The target is a sporulation protein from Oscillospiraceae.

Target sequence: MNKRNKDGGGFLRDFDCRQPVIEFTGNRNAVIYGCKGVAEYGEDVIRVNTGSLIVSFFGKNLELKSLNTTTLEIGGFINDVQFTY

Starting nanobody, numbered sequentially along the chain: DVQLVESGGGSVQAGGSLRLSCAASGKTRSILRMGWFRQAPGKEREGVAAGLRRSSITYYADSVKGRFTVSLDNAENTVYLQMNSLKPEDTALYYCAAARNVYLPGGFFEGFDYWGQGTQVTVSS

All structures and outcomes here are computed rather than measured, with each change judged by how a prediction model rates the interface.

The first mutant combines S55I in the binder's CDR2 with V102I in CDR3, and is predicted to be less able to bind the target. In the starting design, S55 lies against target Y41 and hydrogen bonds to the backbone of target L64, while V102 touches target V38. The mutant cannot be placed reliably on the target. Isoleucine has no hydroxyl to offer at 55, but either change could be responsible.

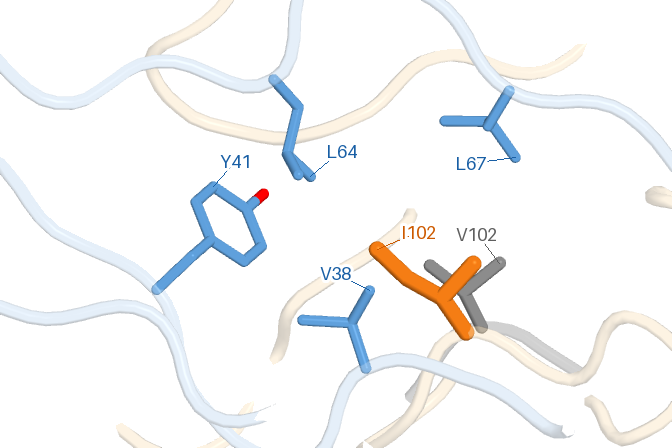
V102I near target V38, Y41, L64 and L67, with the old side chain gray, the new one orange and target residues blue. Each close-up shows one of several predicted models, with close polar atoms joined by dashes; some don't hold up in repeat predictions, and the text doesn't count them.

If Y103H is introduced into CDR3, predicted binding stays about the same. The tyrosine only grazes target K36, and the histidine likewise brushes K36 and G37. Small shifts elsewhere include a backbone hydrogen bond between binder V102 and target V38. One flat ring seems able to stand in for the other, and Y103 stays.

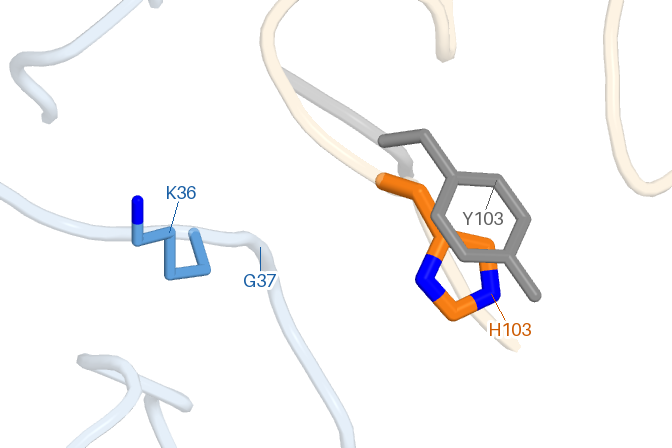
Y103H beside target K36 and G37.

If the binder takes on S55R, its engagement with the target will likely be impaired. No dependable binding pose emerges. A small serine can sit close to target Y41 while bonding to the L64 backbone, and a long, charged arginine probably cannot fit the same way. The starting design remains the running best.

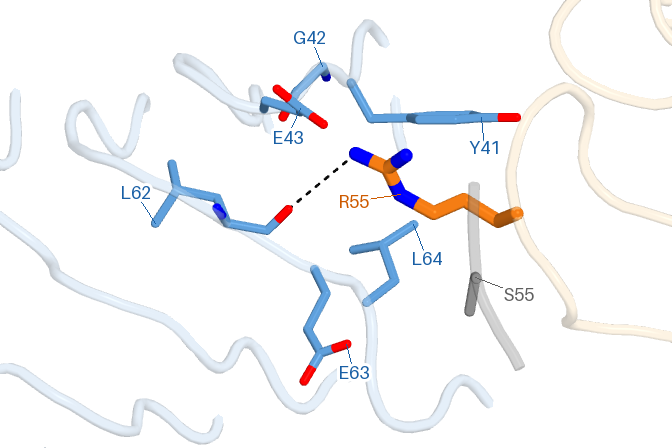
S55R with target Y41, E43, L62 and L64.

Together, L32M in CDR1 and L52M in CDR2 are predicted to make the binder more potent. L32 rests on target V38 and Y41, and methionine extends that contact to A39 and E40. M52 keeps the leucine's partners, target Y41 and L64. New hydrogen bonds also join binder R54 to the backbone of target G42, and the backbones of binder V102 and target V38. Flexible hydrophobic side chains may settle more easily around Y41, though the credit cannot be divided between them. Both are carried forward.

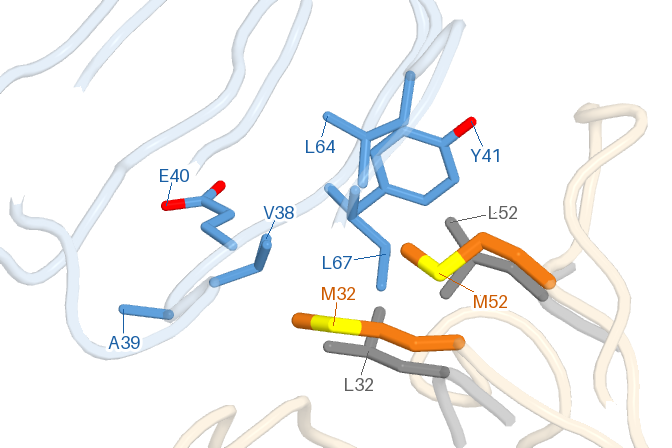
L32M and L52M with target V38, A39, E40, Y41 and L64.

Predicted binding after V102L is much stronger. Like the valine, the leucine touches target V38 and pairs with it backbone to backbone. The new contacts are elsewhere: binder Y59 settles against target L67, and binder Y103 against target K36. Leucine is longer and branches farther from the backbone, which may seat CDR3 better along the target strand. This becomes the running best.

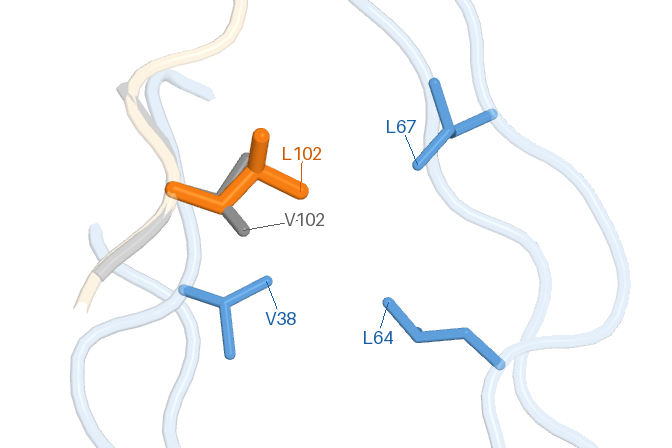
V102L near target V38, L64 and L67.

Swapped into the running best, the Y59T change in CDR2 is predicted to leave binding roughly unaltered. Y59 leans on target L67 and hydrogen bonds to its backbone, whereas the shorter threonine makes no lasting contact. Those interactions apparently contribute little. With nothing gained, Y59 is kept.

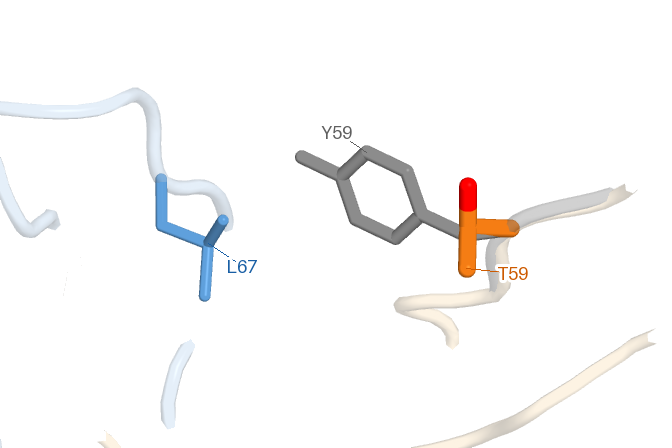
Y59T beside target L67.

The L104I mutant, in CDR3, is predicted to be far less able to bind. L104 nestles among target C35, K36, G37, L67, T69, T70 and L72, and its backbone hydrogen bonds to that of K36. Isoleucine keeps the bond but loses C35, T70 and L72. The two side chains are isomers, so this pocket seems to select for shape as well as hydrophobicity.

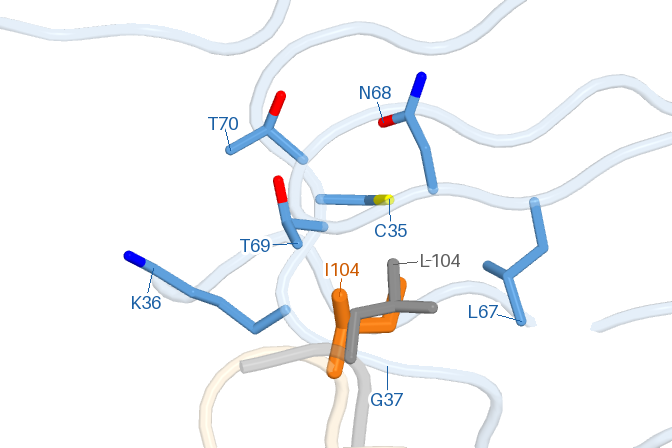
L104I among target C35, K36, G37, L67, T69 and T70.

If L102I is introduced, binding is expected to weaken. Isoleucine retains the packing and the backbone bond with target V38, but binder Y103 comes away from target K36. Like valine, isoleucine branches at the beta carbon, and bulk so near the backbone may hold the loop less favorably. L102 stays.

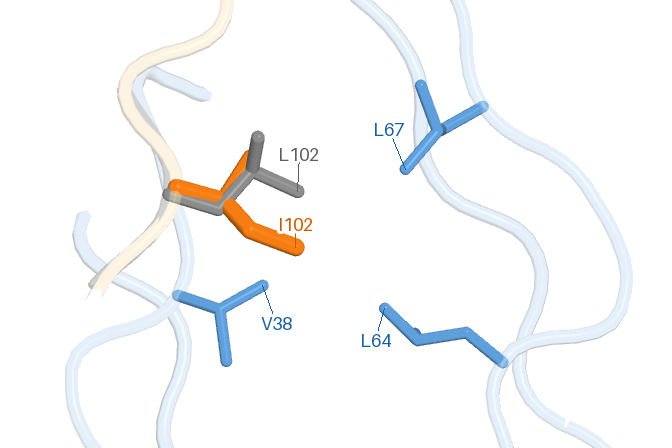
L102I near target V38, L64 and L67.

With R54N in CDR2 and N101Y in CDR3, engagement will likely be badly impaired. R54 stretches across target Y41, G42 and E43, with hydrogen bonds to the backbones of Y41, G42 and L62. Asparagine keeps the backbone bond to Y41 and both touches and bonds to E43, but gives up the rest. Binder position 101 only skims target V38 and A39 as either residue. The loss of arginine's reach is a plausible cause, though the tyrosine cannot be cleared.

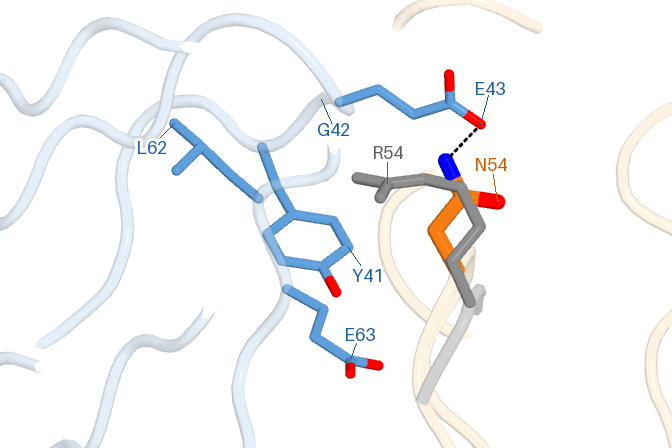
R54N with target Y41, G42, E43 and L62.

L104G is predicted to render the binder far less potent than the running best, and the model finds no convincing pose. Glycine could in principle still bond to the backbone of target K36, but it has no side chain to put between target C35, L67 and L72. An empty pocket and a floppier loop could both contribute.

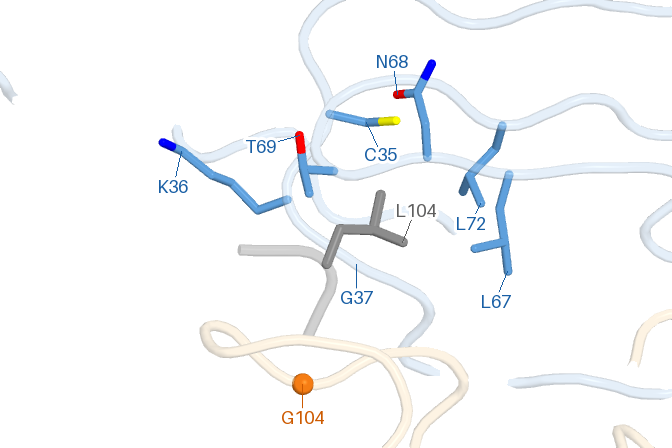
L104G laid onto the earlier design's pose, among target C35, K36, L67, T69 and L72.

Modelled binding after I57Y and Y59F, both in CDR2, is weaker. I57 lies along the target strand from L64 through K65 and S66 to L67, while tyrosine there touches only L67. F59 lacks the hydroxyl for bonding to the L67 backbone and loses steady contact altogether. Since Y59T shed those contacts at little cost, the ring at 57 is the likelier culprit, although it is not tested alone.

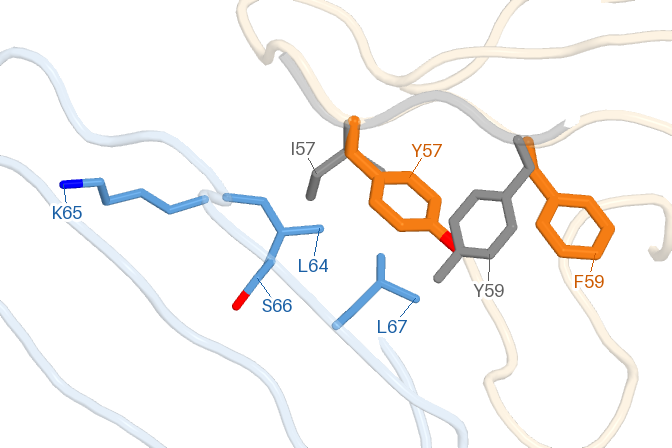
I57Y and Y59F along target L64, K65, S66 and L67.

Swapped into the running best, Y103T impairs predicted binding. Y103 now rests against target K36, whereas threonine merely brushes K36 and G37. Binder P105 picks up target T69, but binder L104 loses target C35, G37 and L67. Given that histidine was tolerated earlier, a ring at 103 may help keep the neighboring leucine seated.

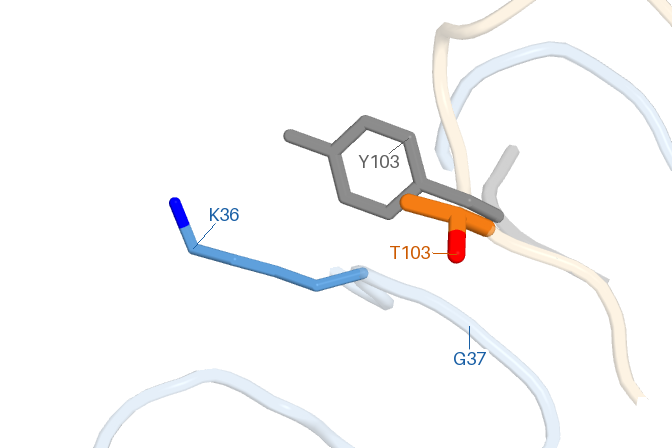
Y103T beside target K36 and G37.

The mutant with L104D and F108I, both in CDR3, is predicted to be much less able to bind, and has no reliable pose. Aspartate would put a charge where leucine fills a largely nonpolar pocket, at the cost of stripping away its water. F108 has only a glancing contact with target L67. The other results at 104 point toward the aspartate, but F108I may add to the loss.

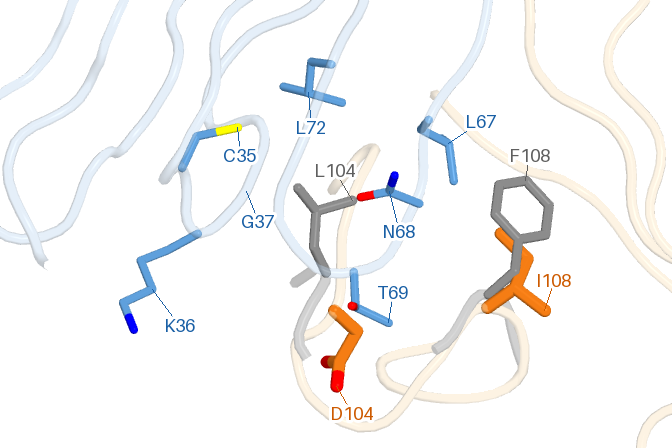
L104D and F108I laid onto the earlier design's pose, near target C35, K36, L67, T69 and L72.

If I57P is introduced, binding is expected to weaken sharply. Proline keeps target S66 and L67 but lets go of L64 and K65, and binder L104 also loses L67. Binder S55 gains a hydrogen bond to target Y41 and packing on L64, evidently too little to compensate. Like tyrosine, proline covers less of the strand than isoleucine, and its ring may also distort the binder's backbone.

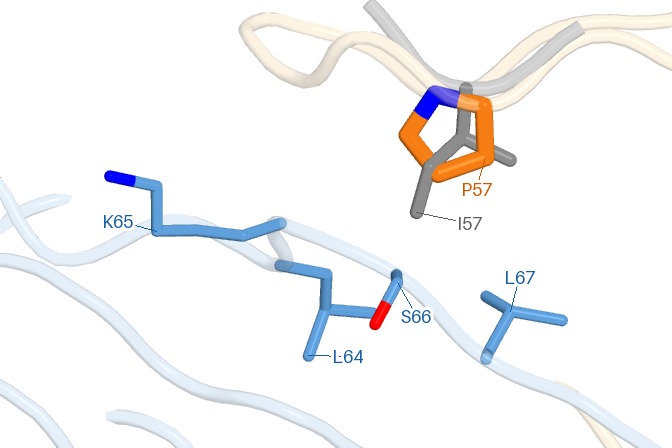
I57P along target L64, K65, S66 and L67.

If the binder takes on M52I, its engagement will likely be enhanced. Isoleucine touches the same target residues as methionine, Y41 and L64. Binder N101 gains target A39, while binder M32 loses target E40, and binder R54 loses its packing on target G42 and its backbone bond to Y41. These contacts do not explain the gain, though a compact, less flexible side chain might fit this hydrophobic spot more snugly. I52 joins the running best.

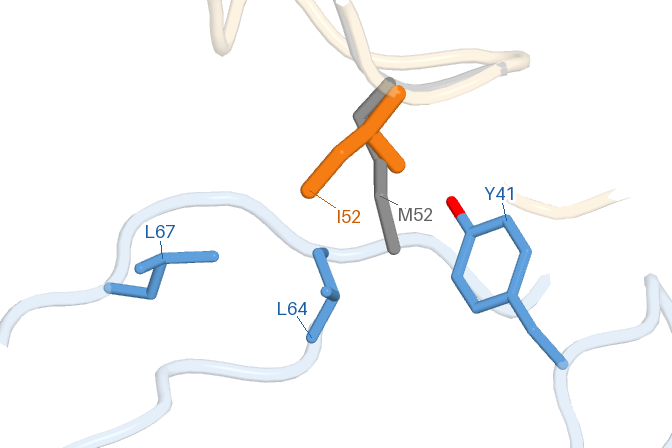
M52I near target Y41, L64 and L67.

R29F in CDR1, together with L102V, is predicted to make the binder far less potent. R29 hardly reaches target Y41, and phenylalanine finds no stable partner. V102 touches target V38 but lacks the backbone bond that L102 makes, while binder N101 loses target A39 and binder L104 loses target T69. This reverses the earlier favorable change at 102, so valine is the natural suspect, with the share of R29F unknown.

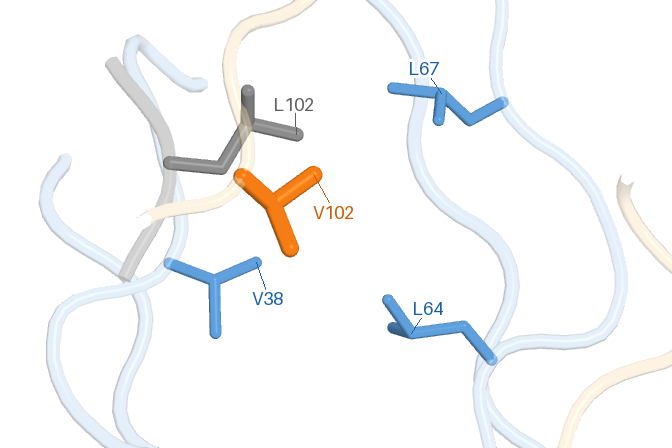
L102V near target V38, L64 and L67.

Predicted binding after I52Y and Y103W is much weaker, with no trustworthy pose. Both changes add bulk, one where I52 meets target Y41 and L64, the other where Y103 meets target K36. Crowding at either site is plausible, but the pair cannot be separated.

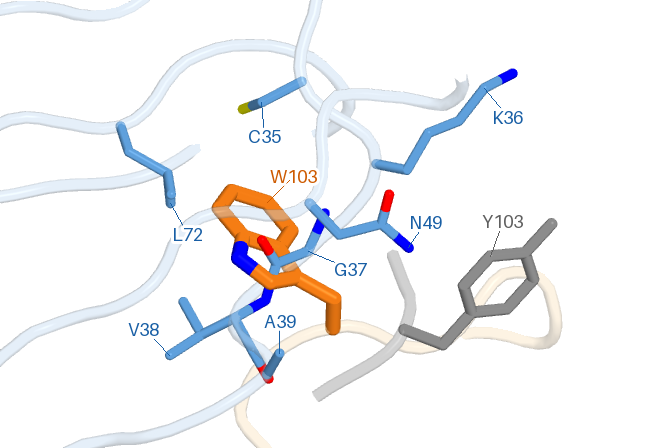
Y103W laid onto the earlier design's pose, near target C35, K36, G37 and V38.

Swapped into the running best, R100G in CDR3 makes little difference to predicted binding. The arginine only grazes target A39, and glycine is just as loosely associated with A39, E40 and Y41. The long, charged side chain seems dispensable, but removing it brings no gain, so R100 stays.

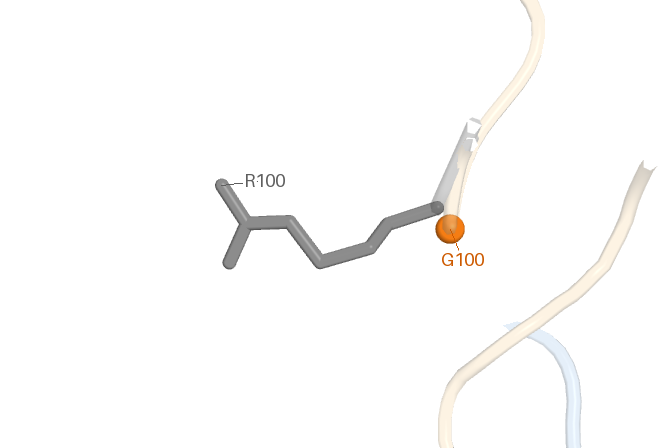
R100G, with no target residue close enough to be drawn.

The R100V mutant is predicted to be far less able to bind. Valine makes no persistent target contact. Binder N101 loses target A39 and binder L104 loses target G37, although binder R54 and L102 regain some contacts. Because glycine is tolerated, the missing charge is an unlikely cause. Valine's beta branch may instead alter the shape of CDR3.

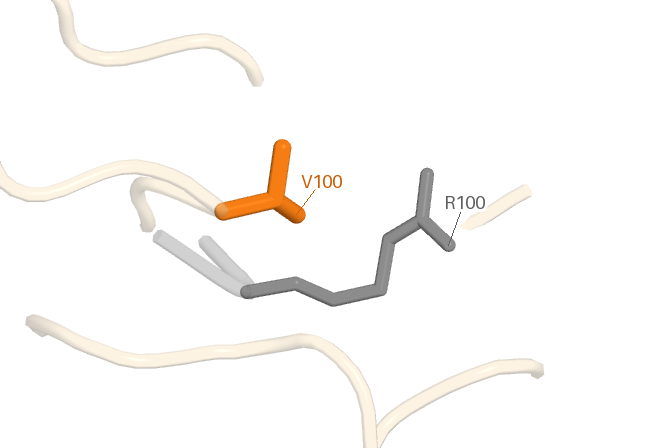
R100V, with no target residue near enough to be shown.

The best design overall carries L32M, L52I (by way of methionine) and V102L. It is predicted to bind far better than the start, with a confidently modelled interface.

Final sequence: DVQLVESGGGSVQAGGSLRLSCAASGKTRSIMRMGWFRQAPGKEREGVAAGIRRSSITYYADSVKGRFTVSLDNAENTVYLQMNSLKPEDTALYYCAAARNLYLPGGFFEGFDYWGQGTQVTVSS

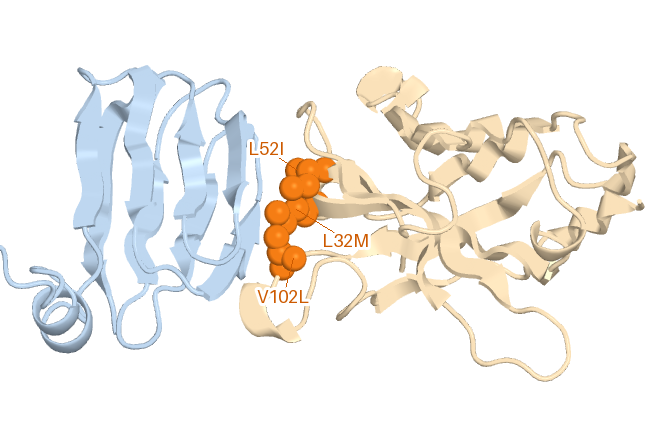
The whole final complex, with the target pale blue, the binder pale orange and side chains that differ from the start as orange spheres.

On this target, the predictions favor a binder whose CDR3 runs along the K36 to V38 strand, with backbone hydrogen bonds from binder positions 102 and 104. Leucine is preferred at both, and at 104 it fills the pocket by target C35 and T69. A ring such as tyrosine suits 103, against target K36. Around target Y41 and L64, the favored binder side chains are aliphatic: methionine at 32, isoleucine at 52, and isoleucine at 57 to cover the strand out to L67. A small serine at 55, and probably a long arginine at 54, supply hydrogen bonds to the target backbone. Binder position 59 tolerates threonine, and 100 tolerates glycine.

The predictions argue against beta-branched residues at 102, 103 and 104, valine at 100, glycine at 104, arginine at 55 and proline at 57. Aspartate at 104, tyrosine at 52 or 57, and tryptophan at 103 also look risky, though each appears only alongside another change.